# Side-chain changes in a minibinder against LoaP

The target was the bacterial antiterminator LoaP.

Target sequence: MWYVVQTVGGQEKHVLDLINKLVDEELIQESFIPQYEVKKRIQGVWKMRTEVLLPGYIFVITDHPGKLREALRSVPKFTRLLGNNDVFTPLDDQEAAFINAFTQPGHRVVEFSNGVMEGDEIVILNGPLMNQTGLIKKLDRHKRLAYLEMEILGRMKTIKVGLEIVRKKP

Starting binder sequence: MEILLQKEYYRVVKTDDGKTYFEEFENGEWKRSKFPTNRQIKLLLEVLVEMAELFGLEYFDSEEEIEELKEFLKEFKKLIQ

Every structure and outcome here was computed, and nothing was measured in a laboratory.

## 1. Positions 33 and 40

With isoleucine in place of Ser33 and histidine in place of Gln40, the design was expected to be a weaker binder. Ser33 had only grazed the target's Ser74, and Gln40 had no lasting contact. The variant could not be placed reliably, and the contacts did not explain why.

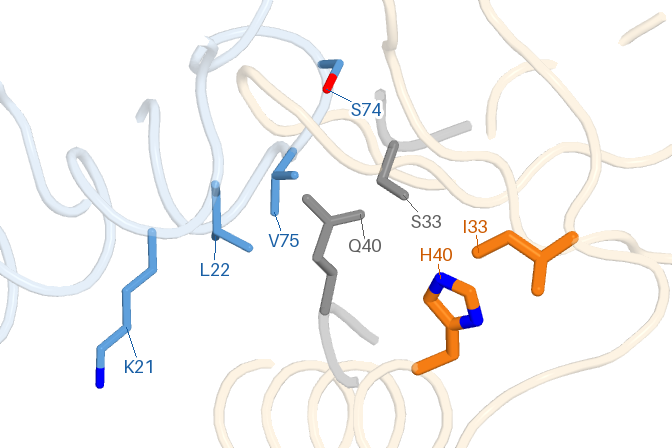
Isoleucine for Ser33 and histidine for Gln40 are overlaid on the parent's pose, with old side chains gray, new ones orange and the target's Lys21, Leu22, Ser74 and Val75 blue. Dashes in these pictures mark polar contacts in a single prediction; only those that persist from model to model count as bonds in the text.

## 2. Positions 48 and 50

Tyrosine in place of Leu48 and phenylalanine in place of Glu50 weakened predicted binding. In the binder's first helix, Leu48 had rested against the target's Lys77, while Glu50 had no regular partner. The rings may have been too bulky, though the new pose was uncertain.

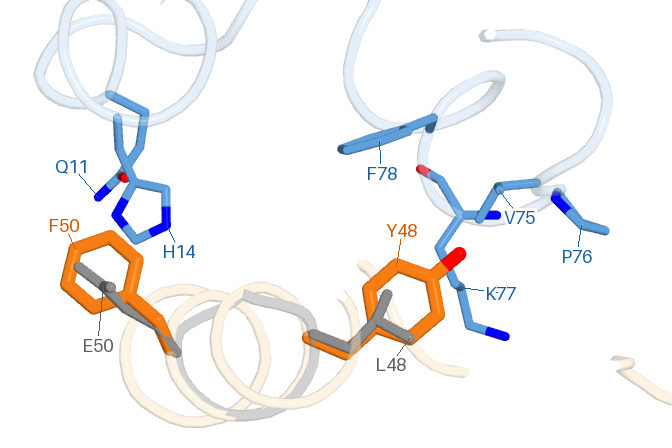
Tyrosine for Leu48 and phenylalanine for Glu50 are overlaid on the parent's pose near the target's His14, Lys77 and Phe78.

## 3. Positions 50 and 51

Next came serine in place of Glu50 and tyrosine in place of Met51, and a weaker binder was expected. Met51 had lain against the target's Lys77 and Leu81. A rigid ring might fit there less easily than flexible methionine, but no dependable pose emerged.

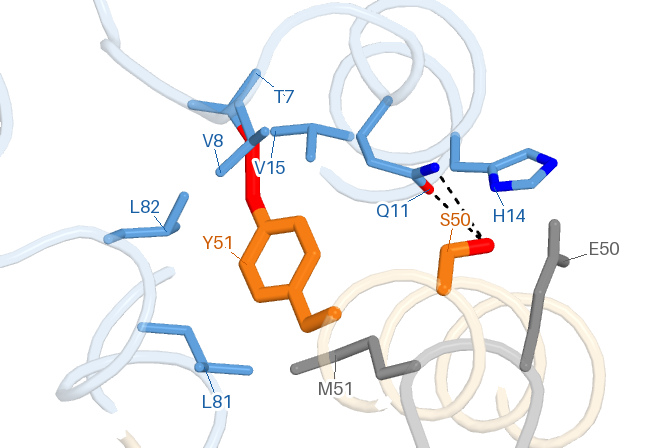
Serine for Glu50 and tyrosine for Met51 appear with the target's Gln11, His14 and Leu81.

## 4. Positions 34 and 43

Valine in place of both Lys34 and Leu43 was expected to make a stronger binder, and this variant became the parent. Loop residue 34 lost its salt bridge to the target's Glu70 but still nestled against Glu70, Ala71 and Ser74, keeping a backbone hydrogen bond to Ser74. Val43 only brushed the target's Lys21, where leucine had packed.

Elsewhere, the binder's Arg39, Leu44 and Val47 gained contacts with the target's Asp24, Leu22 and Phe78, respectively. Perhaps the smaller side chains let the helix settle better.

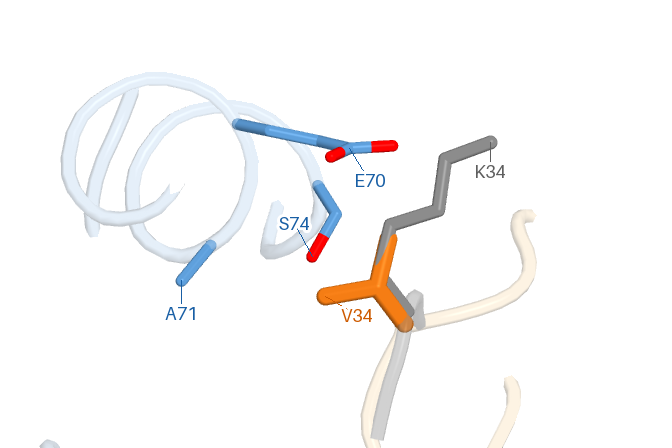
Valine for Lys34 faces the target's Glu70, Ala71 and Ser74, with the old binder overlaid on the new pose.

## 5. Positions 34 and 59

Leucine in place of Val34 and valine in place of Tyr59 strengthened predicted binding, and both were carried forward. Leu34 stayed against the target's Glu70 and Ser74 but left Ala71. In another loop, Val59 kept the backbone hydrogen bond to the target's Arg80 and contact with Leu81, while its other packing moved from Arg80 to Lys77. Neither change could be credited alone.

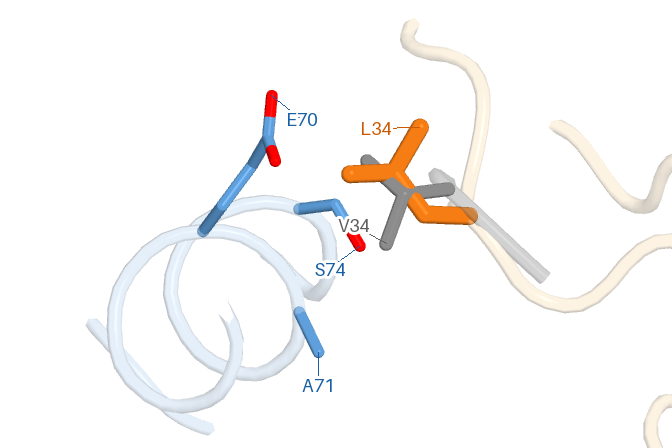
Leucine for Val34 appears beside the target's Glu70, Ala71 and Ser74.

## 6. Positions 34 and 35

The variant with serine in place of Leu34 and glutamate in place of Phe35 was expected to bind more weakly than its parent. Leu34 had met the target's Glu70 and Ser74, and Phe35 had covered Leu22, Ala71 and Val75. Neither replacement held a contact, suggesting that polar side chains suited this largely hydrophobic patch poorly.

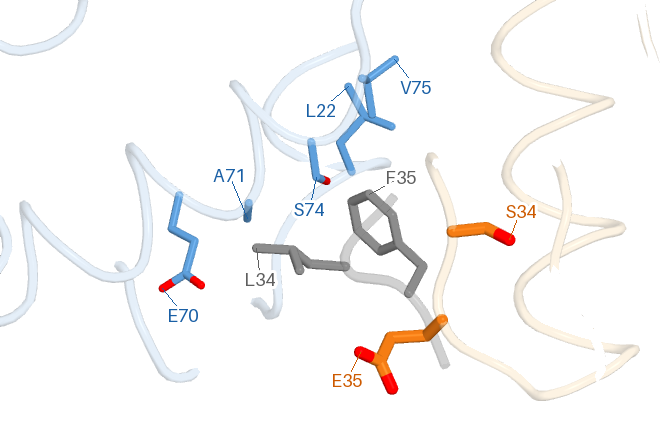
Serine for Leu34 and glutamate for Phe35 appear with the target's Leu22, Glu70, Ser74 and Val75.

## 7. Positions 31, 34, 35 and 48

This variant put tyrosine in place of both Lys31 and Leu48, histidine in place of Leu34 and serine in place of Phe35. It was expected to be a much weaker binder. The old residues had touched the target's Leu22 and much of the stretch from Glu70 to Lys77. Lost hydrophobic packing was a plausible cause, although no reliable pose confirmed it.

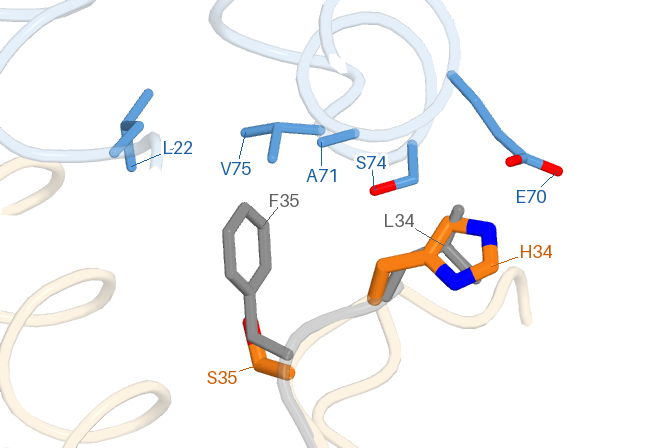
Histidine for Leu34 and serine for Phe35 are overlaid on the parent's pose near the target's Leu22, Glu70 and Ser74.

## 8. Positions 34 and 35

With lysine in place of Leu34 and isoleucine in place of Phe35, predicted binding fell sharply. Lys34 kept leucine's contacts and added a salt bridge to the target's Glu70. Ile35, however, merely skimmed the target's Leu22 and Val75, which phenylalanine had covered. The missing ring probably mattered more than the added charge pair.

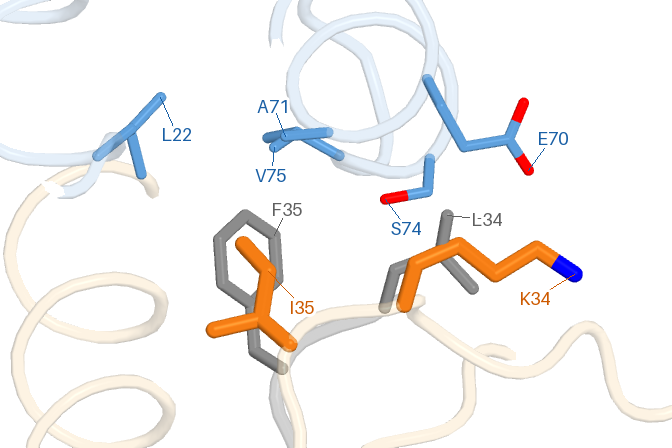
Lysine for Leu34 and isoleucine for Phe35 are shown with the target's Leu22, Glu70 and Val75.

## 9. Positions 51 and 65

Glutamine in place of Met51 and arginine in place of Glu65 were expected to give a far weaker binder. In the parent, Met51 lay among the target's Leu18, Lys77, Phe78 and Leu81, whereas polar glutamine made only glancing contacts. The charge reversal in the binder's second helix also removed a salt bridge to the target's Lys77. Either loss could have contributed.

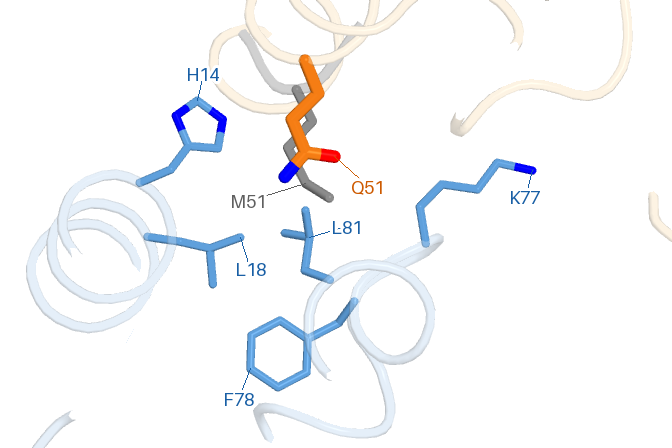
Glutamine for Met51 appears among the target's His14, Leu18, Lys77, Phe78 and Leu81.

## 10. Positions 34, 35, 51 and 60

Threonine in place of Leu34, isoleucine in place of Phe35 and aspartate in place of both Met51 and Phe60 greatly weakened modelled binding. All the original side chains had packed against the target, Phe60 against its Lys77. The new pose was uncertain, but burying carboxylates where hydrophobic groups had sat would probably be costly.

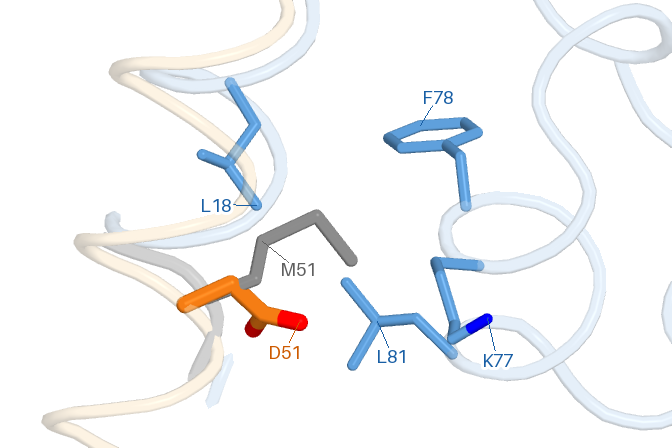
Aspartate for Met51 is overlaid on the parent's pose among the target's Leu18, Lys77, Phe78 and Leu81.

## 11. Positions 59 and 61

For glutamine in place of Val59 and tryptophan in place of Asp61, the expectation was a much weaker binder. Val59 had touched the target's Lys77 and Leu81, and Asp61 had formed a salt bridge with its Arg80. Tryptophan could not supply that charge, and glutamine perhaps packed poorly, though the variant had no trustworthy placement.

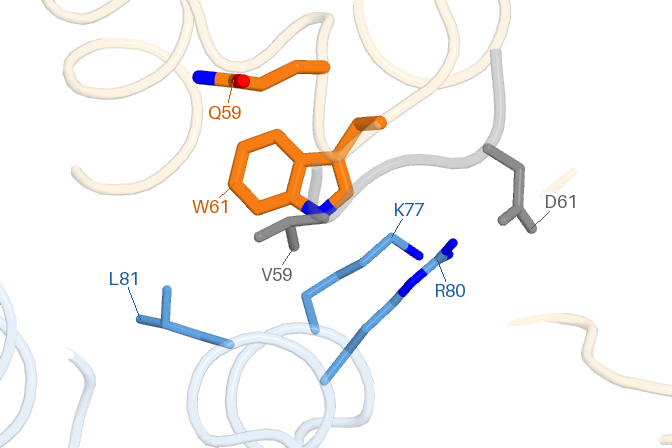
Glutamine for Val59 and tryptophan for Asp61 are overlaid on the parent's pose beside the target's Lys77, Arg80 and Leu81.

## 12. Positions 31, 34, 50 and 59

Here the changes were tyrosine in place of Lys31, phenylalanine in place of Leu34, isoleucine in place of Glu50 and alanine in place of Val59. Much weaker binding was predicted. Tyr31 still met the target's Pro76, and Phe34 its Glu70. But Ile50 lost the parent's salt bridge to the target's Lys21, and Ala59 kept only its backbone hydrogen bond, apparently too short to reach the target's Lys77 and Leu81.

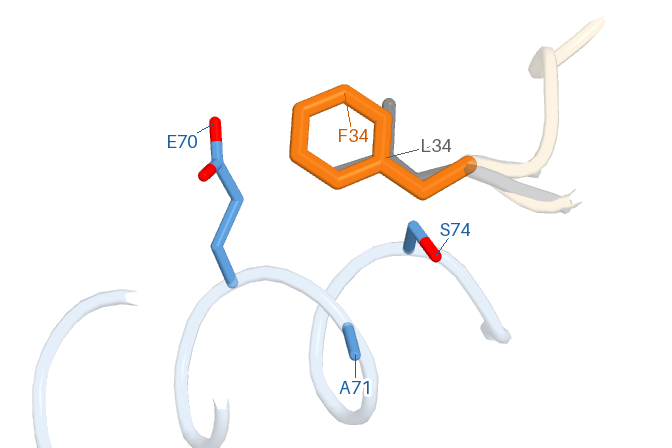
Phenylalanine for Leu34 is shown beside the target's Glu70, Ala71 and Ser74.

## 13. Positions 44 and 60

Proline in place of Leu44, together with tyrosine in place of Phe60, was expected to produce a far weaker binder. Leu44 had leaned on the target's Leu22 and Val75, and Phe60 on its Lys77. No convincing pose emerged. Proline, lacking a backbone amide hydrogen, may have disrupted the binder's first helix.

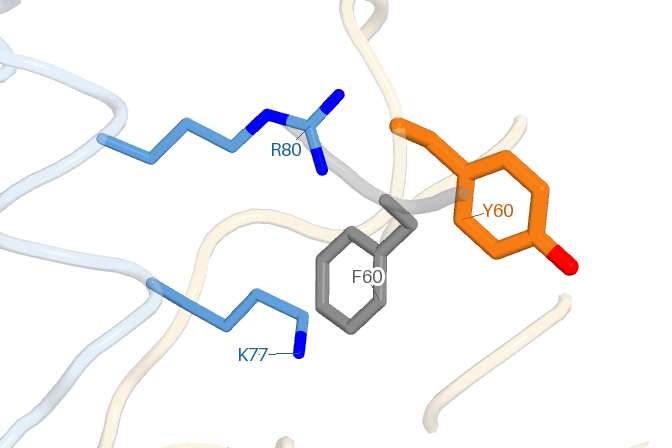
Tyrosine for Phe60 is overlaid on the parent's pose near the target's Lys77 and Arg80.

## 14. Positions 44 and 54

Lysine in place of Leu44 and isoleucine in place of Leu54 lowered predicted affinity. Ile54 preserved contact with the target's His14, while Lys44 kept the target's Val75 but lost Leu22. The binder's Leu34 also let go of the target's Ser74, so a charge on this hydrophobic patch may have unsettled the nearby loop.

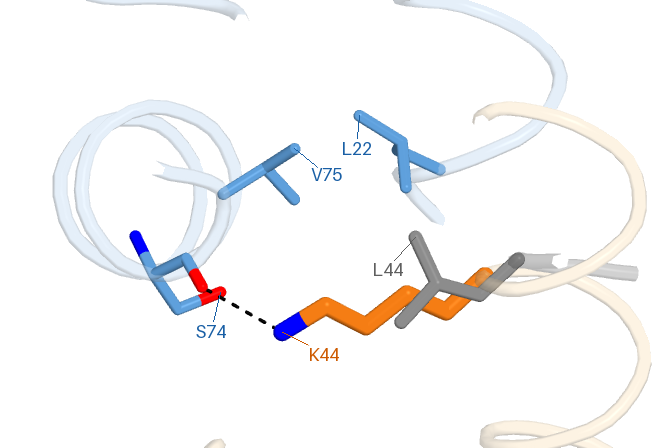
Lysine for Leu44 appears with the target's Leu22, Ser74 and Val75.

## 15. Positions 31 and 60

With glycine in place of Lys31 and leucine in place of Phe60, a much weaker binder was expected. The old side chains had rested on the target's Pro76 and Lys77, respectively. Glycine may have loosened its strand, and leucine offered no flat ring, but an uncertain pose left the cause open.

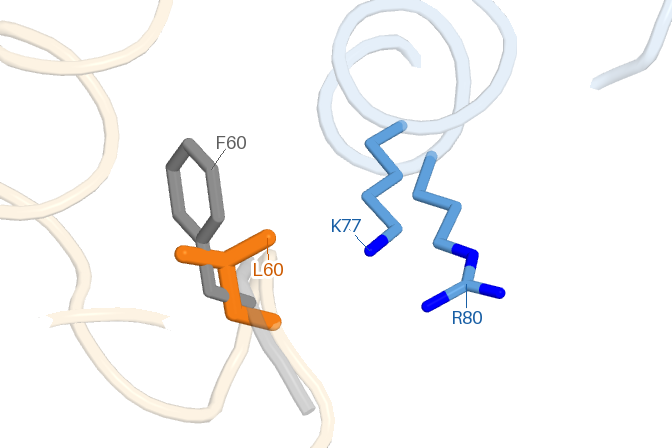
Leucine for Phe60 is overlaid on the parent's pose beside the target's Lys77 and Arg80.

## 16. Positions 26 and 50

Arginine in place of Glu26 and tryptophan in place of Glu50 were expected to weaken binding. Position 26 lost a faint contact with the target's Pro76. Trp50 reached the target's His14 and Leu81 but gave up Leu18 and the salt bridge to Lys21. The new packing apparently did not repay those losses.

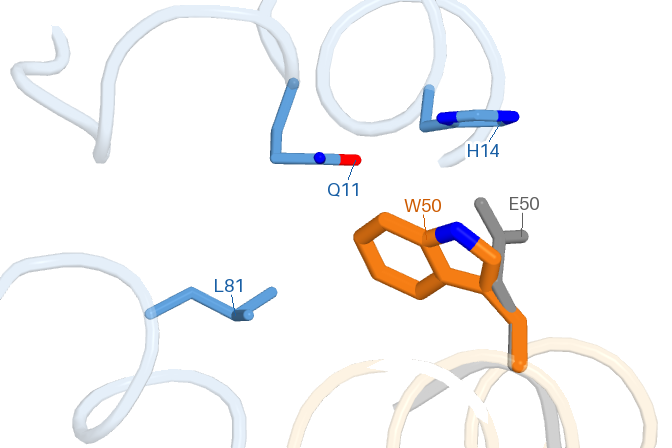
Tryptophan for Glu50 appears with the target's Gln11, His14 and Leu81, with the old binder overlaid on the new pose.

## 17. Positions 34, 41, 58 and 59

This variant combined valine in place of Leu34, threonine in place of Ile41, proline in place of Glu58 and leucine in place of Val59. It was expected to be a stronger binder, and all four changes were kept. Val34 regained the target's Ala71, while Leu59 added packing against the target's Arg80 and retained Lys77 and Leu81. Positions 41 and 58 had no lasting target contact before or after. Better loop packing was a plausible reason, though no change was tested alone.

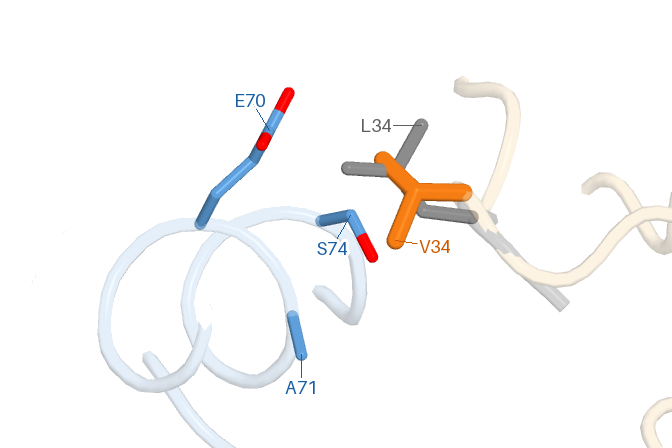
Valine for Leu34 is shown against the target's Glu70, Ala71 and Ser74.

## What the predictions favored

Variant 17 was the best overall, and was expected to be a far stronger binder than the start. It differed by Val34, Thr41, Val43, Pro58 and Leu59, and its interface was confidently modelled.

Final sequence: MEILLQKEYYRVVKTDDGKTYFEEFENGEWKRSVFPTNRQTKVLLEVLVEMAELFGLPLFDSEEEIEELKEFLKEFKKLIQ

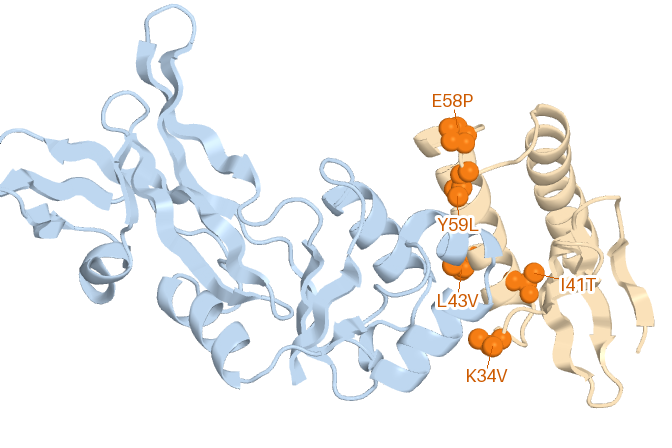
The final complex shows the target in pale blue and the binder in pale orange, with side chains that differ from the start as orange spheres.

The predictions favored a hydrophobic centre, with the binder's Phe35 and Leu44 on the target's Leu22, its Met51 among the target's Leu18, Phe78 and Leu81, and its Leu48 and Phe60 against the target's Lys77. Valine or leucine suited binder positions 34 and 59, alongside backbone hydrogen bonds to the target's Ser74 and Arg80. Around that centre, acidic binder residues met the target's positive charges: Glu24 and Glu65 paired with Lys77, Glu26 and Asp61 with Arg80, and Glu50 with Lys21.

Because changes always came in groups, each preference remained an inference. On that evidence, the predictions favored keeping the binder's acids and its rings at 35 and 60, while avoiding polar or charged residues in the centre, tyrosine at 48 or 51, alanine at 59 and proline within the first helix.